# Nanobody variants against an Anaerococcus ATPase domain protein

The target is a histidine kinase/HSP90-like ATPase domain-containing protein from Anaerococcus, and the binder is a nanobody of 115 residues.

Target sequence: MDIISCEINTDINSIKKFNNEALEVIKRRFDDKDFVFKLRLILDELIINSYKHGNKKVFDRKINCLVLVDDDYCLVKVKDEGAGINIKNSDDPLAENGRGIMLVSAISDELVVEENVIAALVFYK

Starting nanobody: QLQLVESGGGLVQAGGSMRLSCAASRNFFNNMMGWHRQAPGKQRELVAKILGGGTIYADSVKGRFTISRDNTKNTVYLQMNSLKVEDTAVYYCAALDILEIEKYWGQGTQVTVSS

Predicted starting complex, target first:
């Protein structure tokens, strides 16, 4: 079980750096290109959601990113400084931040949203 | 914080069936639940995992074992059919809290399959 965890500024370059490092760990454990692409999409959507909607592009606000890589699954957890997302109160699938989260929900085996924390899990089959 | 208690193990003839239960001390909604087993002299191995509607099985048990959950009873089940002597092991219930990244284990229940 490998864990990659970092607190980053709300900054595109920091996001790219974290995503690249996390994907390298995932690639070392799994050589399935479709699985790795799925995890890349999840990473991009969750962290960009925190950048745009959670932290509203405020540089000094932090994004806490965690990727857990185990033999048969990956977990991506993102925490920001925003007020959070209430998926039940937003039934509009066309809402800007809801479309990205709906994509993650569709490609993940489980998505948990609790205030300013989002966690997505994908089984490797 | 989360306590897991296994039950339902015992002695069973090869080809028989057995159901294991894992009672949780509280709601496990945000937990990936699973069964692992450890045979004498071997490392603990995955048997099955469940999270939401998704399941994973070890190749050695596919088609014979079924993991399920009842959220209203805070209980996870392992239905074991067509049991083999090789299935003899201590079976452990496990949980991973996917928000807090914390793992919990039960004390285990012995399953013995006689020929």

The site lies mostly on the target's β-strands, where Y73, L75, V112, L121 and F123 offer a largely hydrophobic surface alongside the charged D72, K77, E110 and E114. All three of the nanobody's binding loops, CDR1 to CDR3, reach it. Numbering is sequential along each chain and follows no antibody scheme.

All structures and effects on binding here are computed rather than measured. Each step is made from, and compared with, the working design, the best variant so far.

## Step 1: N30T and L99P

N30T with L99P ranks lower than the starting design. In the start, N30 of CDR1 rests on target V112, while L99 of CDR3 contacts target V112 and E114 and hydrogen-bonds through its backbone to K77. The variant cannot be placed reliably. Proline restricts the backbone and may disturb that bond, but its effect is not separated from the threonine's.

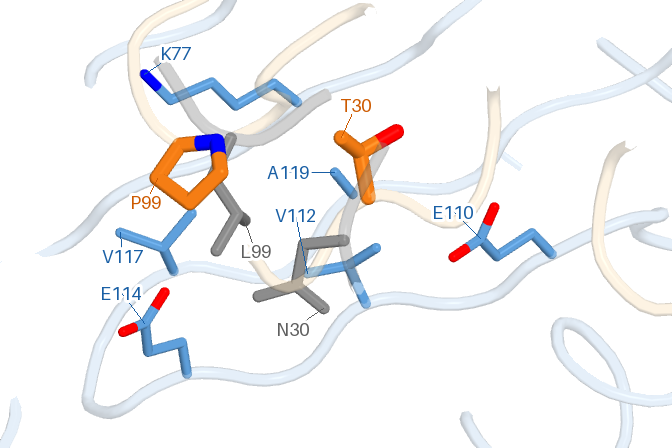
L99P and N30T near target K77, V112 and E114, with old side chains gray, new ones orange and target residues blue. Only one of the repeated predictions is pictured each time, with dashes for its possible hydrogen bonds; only those that persist from model to model count as bonds in the text.

## Step 2: I101N

I101N is predicted to bind worse. The CDR3 isoleucine lies against target L66 and L75, and with asparagine the binding geometry is uncertain. A polar amide is probably a poor partner for leucine side chains, which offer it no hydrogen bonds.

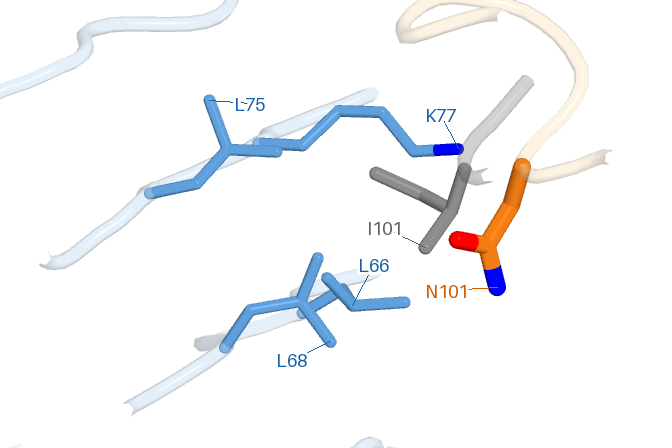
I101N beside target L66, L68, L75 and K77.

## Step 3: I98V and I101Y

The CDR3 pair I98V and I101Y is disfavored by the calculation. Binder I98 touches target L75 and V112, sharing L75 with binder I101. No dependable complex emerges for the variant. Tyrosine may be too bulky for this leucine patch, though the step cannot apportion the loss.

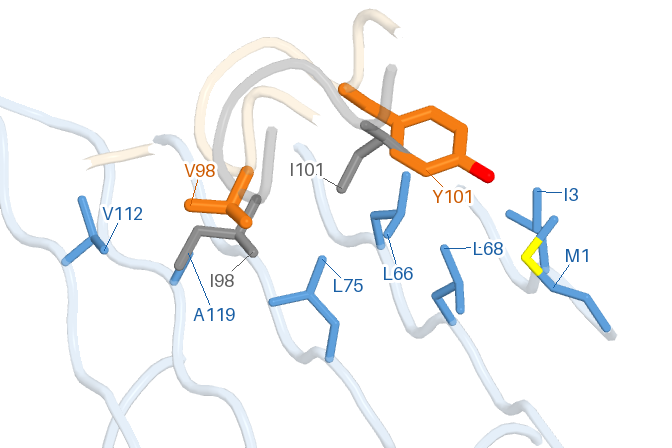
I101Y and I98V with target L66, L68, L75 and V112.

## Step 4: M32I and T55Q

M32I and T55Q give a poorer predicted binder. M32 of CDR1 sits against target Y73, L121 and F123, whereas T55 of CDR2 only grazes target F123 and K125. The new contacts are unresolved. Isoleucine branches next to the backbone and may fit this cluster badly, but the glutamine could also contribute.

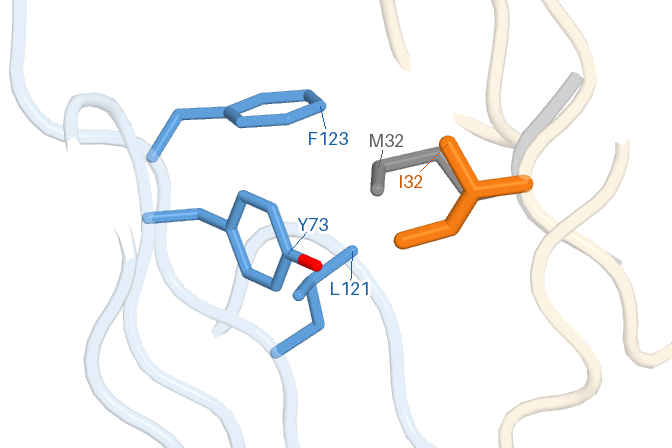
M32I among target Y73, L121 and F123.

## Step 5: N30G

N30G ranks about level with the working design and is not kept. Asparagine leans on target V112, while glycine only brushes V112 and E110. Elsewhere, binder I98 gains contact with target E110, and binder L99 with target V117. Either the asparagine contributes little or these gains offset its removal.

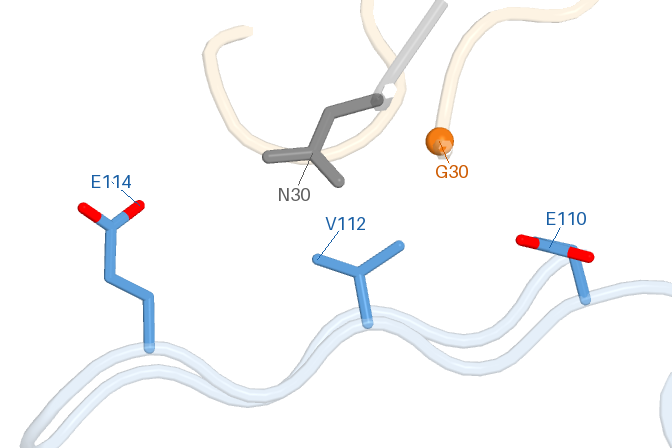
N30G near target E110, V112 and E114.

## Step 6: L99D and E100W

With L99D and E100W, the nanobody is predicted to bind worse. Binder L99 covers target V112 and E114, while binder E100 hardly reaches target K77. The variant has no trustworthy placement. Aspartate would remove hydrophobic surface and bring a negative charge near E114, a plausible cost, although the large tryptophan may matter too.

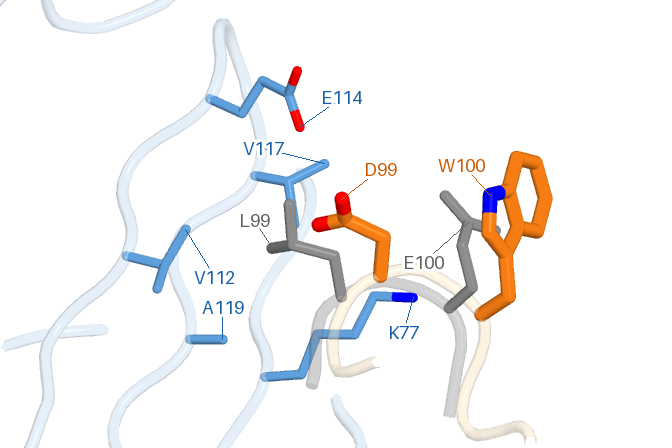
L99D and E100W, laid onto the earlier design's pose, near target K77, V112 and E114.

## Step 7: D97N and I98V

D97N with I98V ranks higher and becomes the working design. Binder position 97 has no stable target contact before or after, and V98 keeps the isoleucine's partners, target L75 and V112. Binder L99 gains contact with target V117 and binder K103 with target M1, while binder L51 loses target F123.

Removing a negative charge may suit a site with several acidic residues. The contacts do not settle the cause, however, and neither mutation is tested alone.

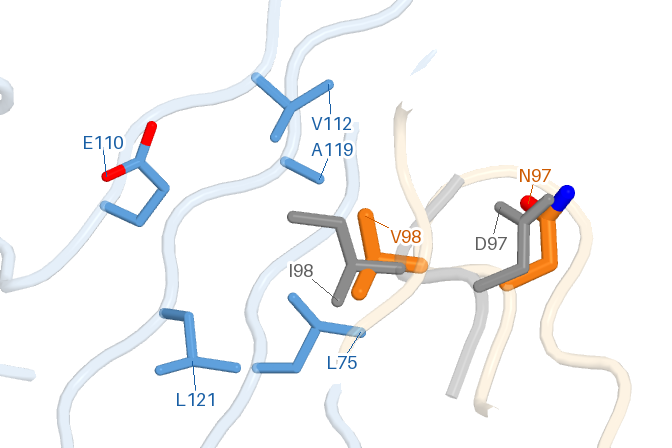
I98V and D97N with target L75, E110, V112 and L121.

## Step 8: M32N

M32N is strongly disfavored by the calculation. Methionine supplies a flexible nonpolar chain to target Y73, L121 and F123, and the asparagine variant finds no clear binding orientation. The shorter, polar side chain probably cannot cover this hydrophobic cluster.

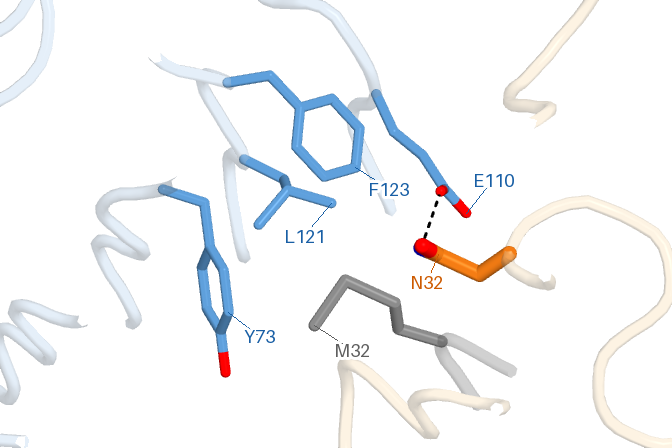
M32N beside target Y73, L121 and F123.

## Step 9: L51F and I101V

L51F and I101V leave predicted binding about unchanged, and neither is carried forward. In CDR2, F51 keeps the leucine's contacts with target E110 and L121 and adds V112. Binder I101 touches target L66, L68 and K77 in the working design, but the smaller valine reaches only L66.

Binder K103 gains a salt bridge to target D70, while binder N30 and K49 lose their packing against target V112 and F123, respectively. The gains and losses may roughly cancel.

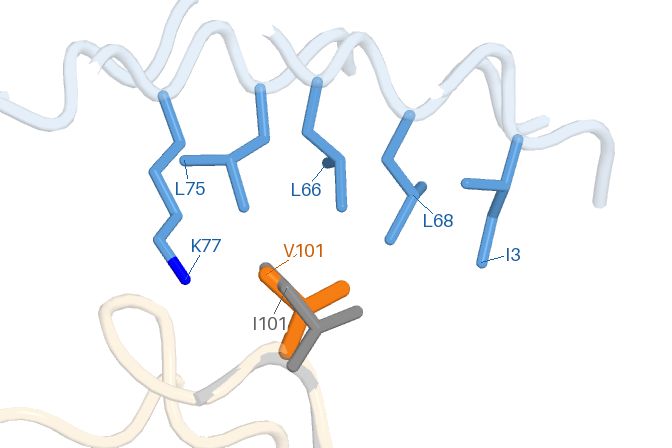
I101V near target L66, L68, L75 and K77.

## Step 10: N30Y and M32Y

The CDR1 pair N30Y and M32Y ranks far lower. In the working design, binder N30 touches target V112 and hydrogen-bonds to E114, while binder M32 meets the cluster around target L121. Neither tyrosine can be positioned with confidence. The large rings may crowd this part of the interface.

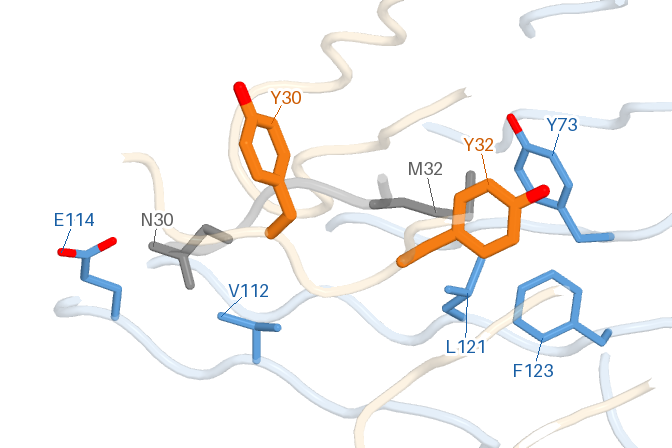
M32Y and N30Y with target Y73, V112, E114, L121 and F123.

## Step 11: M32F and L51N

M32F with L51N makes a much poorer predicted binder. Both original residues contact target L121, and the variant's geometry is unresolved. Phenylalanine is hydrophobic but broader and stiffer than methionine, while asparagine puts a polar group in place of leucine. Either could spoil the packing around L121.

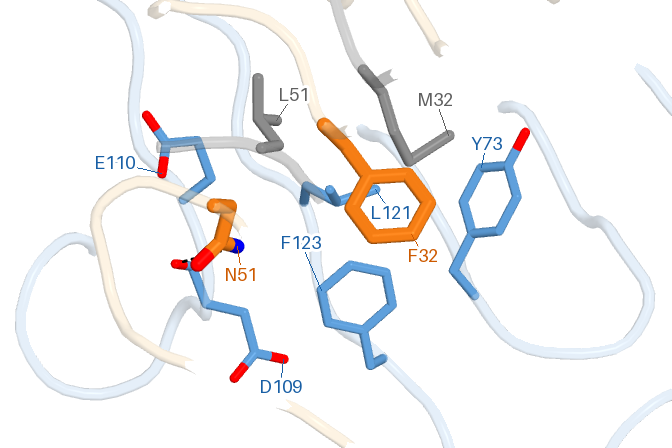
M32F and L51N near target Y73, E110, L121 and F123.

## Step 12: L96I and I101L

L96I and I101L together are predicted to bind far worse. Binder L96 rests against target Y73, and binder I101 against target L66, L68 and K77. The variant yields no reliable complex. Since both mutations preserve size and hydrophobicity, side-chain branching probably matters at one or both CDR3 positions.

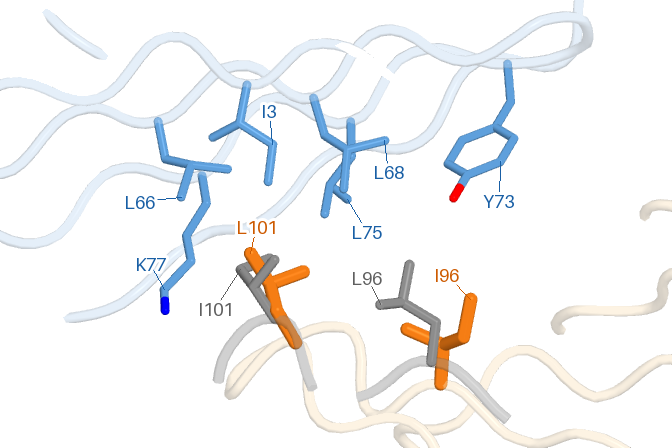
I101L and L96I beside target L66, L68, Y73 and K77.

## Step 13: M32L

M32L ranks far higher and joins the working design. Leucine touches the same target residues as methionine, Y73, L121 and F123, so the contacts alone do not explain the gain. It may fit the cluster more snugly and, being less flexible, give up less freedom on binding. Unlike the isoleucine of step 4, it branches one carbon farther from the backbone.

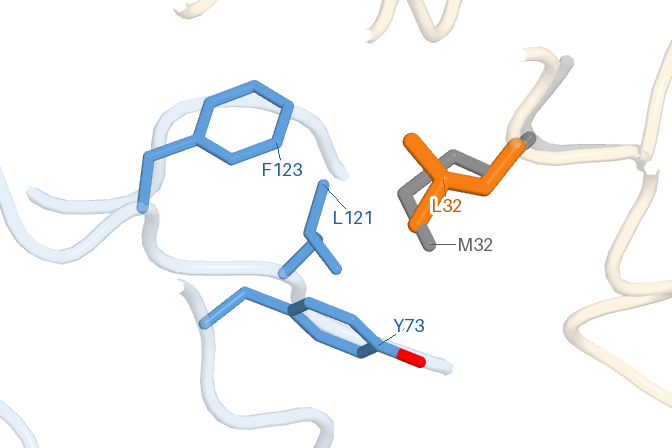
M32L among target Y73, L121 and F123.

## Step 14: F28I and G54S

F28I with G54S is favored by the calculation, and both are kept. Position 28 in CDR1 makes no lasting target contact in either form. In CDR2, G54 only skims target D109, E110 and F123, whereas serine packs against all of them. S54 also hydrogen-bonds to the D109 backbone and to E110, which it engages through its own backbone as well.

These bonds make serine the likelier source of the gain, but F28I is not ruled out.

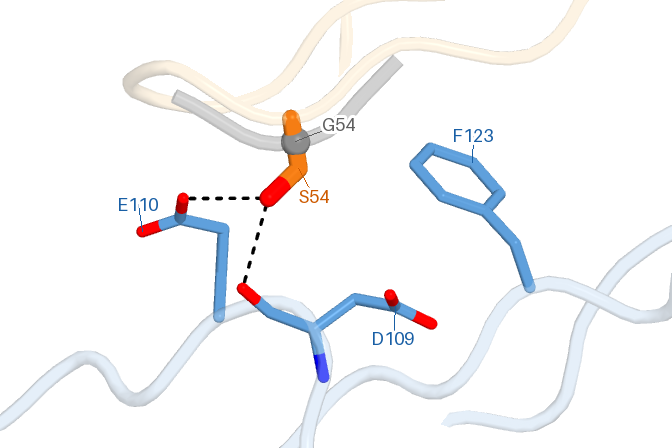
G54S beside target D109, E110 and F123.

## Step 15: S54H and T55F

The variant with S54H and T55F ranks far lower. H54 still hydrogen-bonds to target E110 and the D109 backbone, and still touches D109 and F123. It loses the serine's packing against E110 and the backbone hydrogen bond to that residue. Binder F55, like threonine, makes only glancing contact with F123. A close approach to E110 may need a small residue at 54, though the two mutations are not separated.

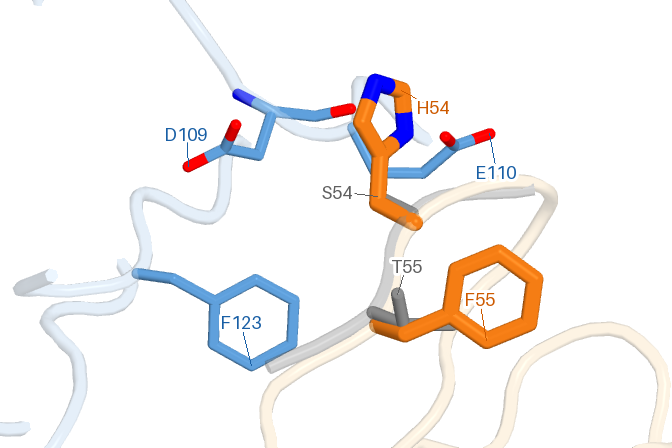
S54H and T55F near target D109, E110 and F123.

## Step 16: L51R and L99Q

L51R and L99Q produce a far poorer predicted binder. Binder L51 lies against target E110 and L121, and binder L99 against target V112 and E114. The variant's contacts cannot be assigned. Although the glutamates might seem to invite polar partners, nonpolar packing at one or both positions appears more valuable.

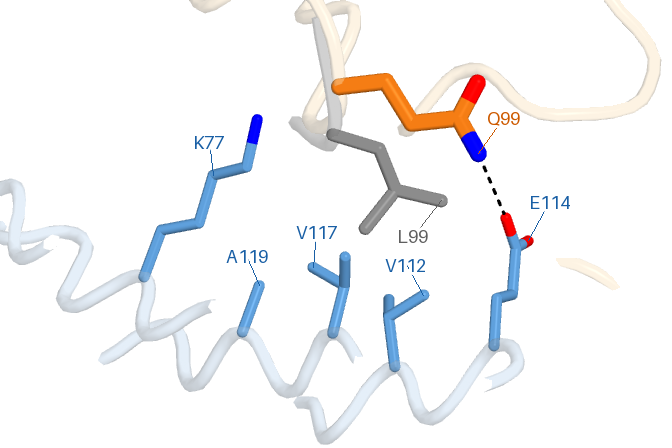
L99Q with target K77, V112, E114 and V117.

## Step 17: N30S and L32Y

N30S with L32Y is heavily disfavored by the calculation, and no convincing bound arrangement results. Serine may be too short to keep the asparagine's hydrogen bond to target E114. Tyrosine may also overfill the space that leucine occupies beside target Y73, L121 and F123.

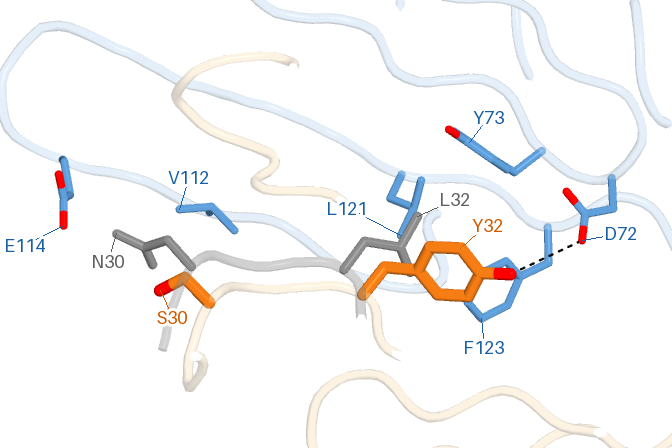
L32Y and N30S near target Y73, V112, E114, L121 and F123.

## Step 18: K49I and S54L

With K49I and S54L in CDR2, predicted binding is far worse. Binder K49 forms a salt bridge with target D72 and touches F123, while binder S54 bonds to target D109 and E110. The variant's placement is uncertain, but neither new side chain can form a salt bridge or hydrogen bond. Losing either polar anchor could explain the drop.

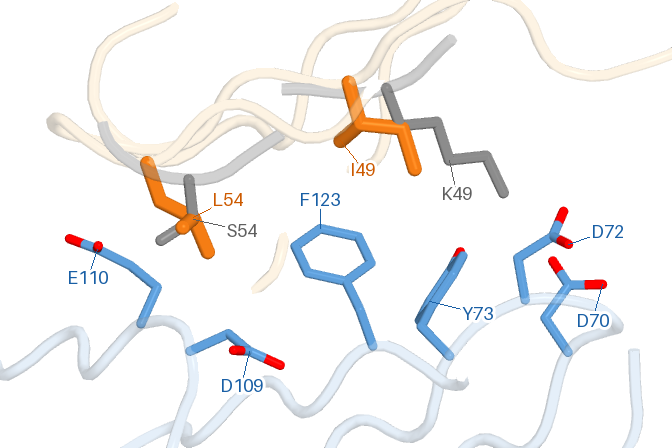
S54L and K49I with target D72, D109, E110 and F123.

## Step 19: L32Y

L32Y alone ranks far lower. Leucine's seat against target Y73, L121 and F123 gives way to a poorly defined complex, probably because the ring is too large or its hydroxyl is ill placed. This mutation is enough to account for a large drop in step 17, leaving the effect of N30S unknown.

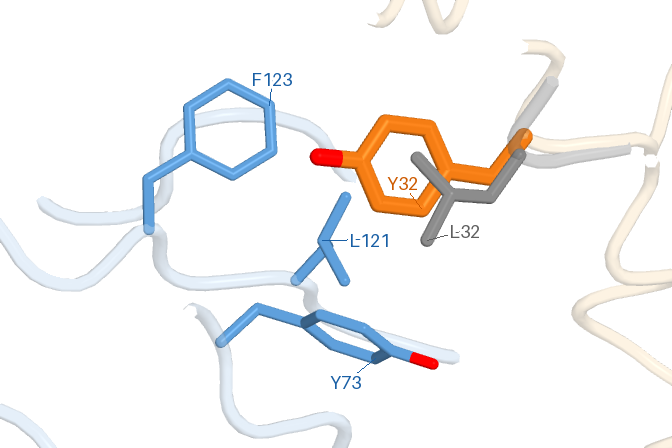
L32Y among target Y73, L121 and F123.

## The final design

The best design overall is the one from step 14, carrying F28I, M32L, G54S, D97N and I98V. It ranks far higher than the start, and its interface is predicted with confidence.

Final nanobody: QLQLVESGGGLVQAGGSMRLSCAASRNIFNNLMGWHRQAPGKQRELVAKILGGSTIYADSVKGRFTISRDNTKNTVYLQMNSLKVEDTAVYYCAALNVLEIEKYWGQGTQVTVSS

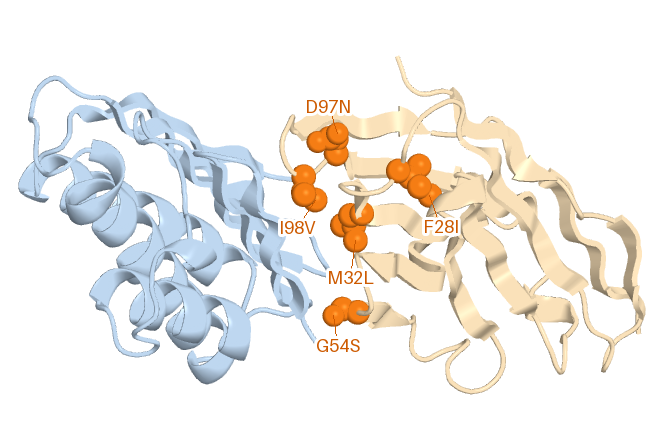
The final complex, with the target pale blue, the binder pale orange and side chains that differ from the start as orange spheres.

## What this target wants from a binder

The predictions favor well-fitted aliphatic side chains on the target's hydrophobic strands. The clearest case is leucine at binder position 32, against target Y73, L121 and F123. CDR3 extends this surface, with L96 on target L68 and Y73, V98 on L75 and V112, L99 on V112 and E114, and I101 on L66 and K77. In CDR2, L51 covers target L121 and I56 meets F123. Phenylalanine at 51 and valine at 101 are tolerated together.

The favored design also gives the charged residues polar partners. Binder K49 pairs with target D72, the small S54 bonds to D109 and E110, and the backbones of binder G53 and L99 bond to target E110 and K77, respectively. Binder N30 bonds to target E114, although glycine does about as well there in the starting design.

The predictions argue against asparagine or tyrosine at 32 and asparagine at 101. On the weaker evidence of paired mutations, they also discourage polar residues at 51 and 99, proline at 99, bulky residues at 54, loss of the lysine at 49, and exchanging leucine and isoleucine at 96 and 101.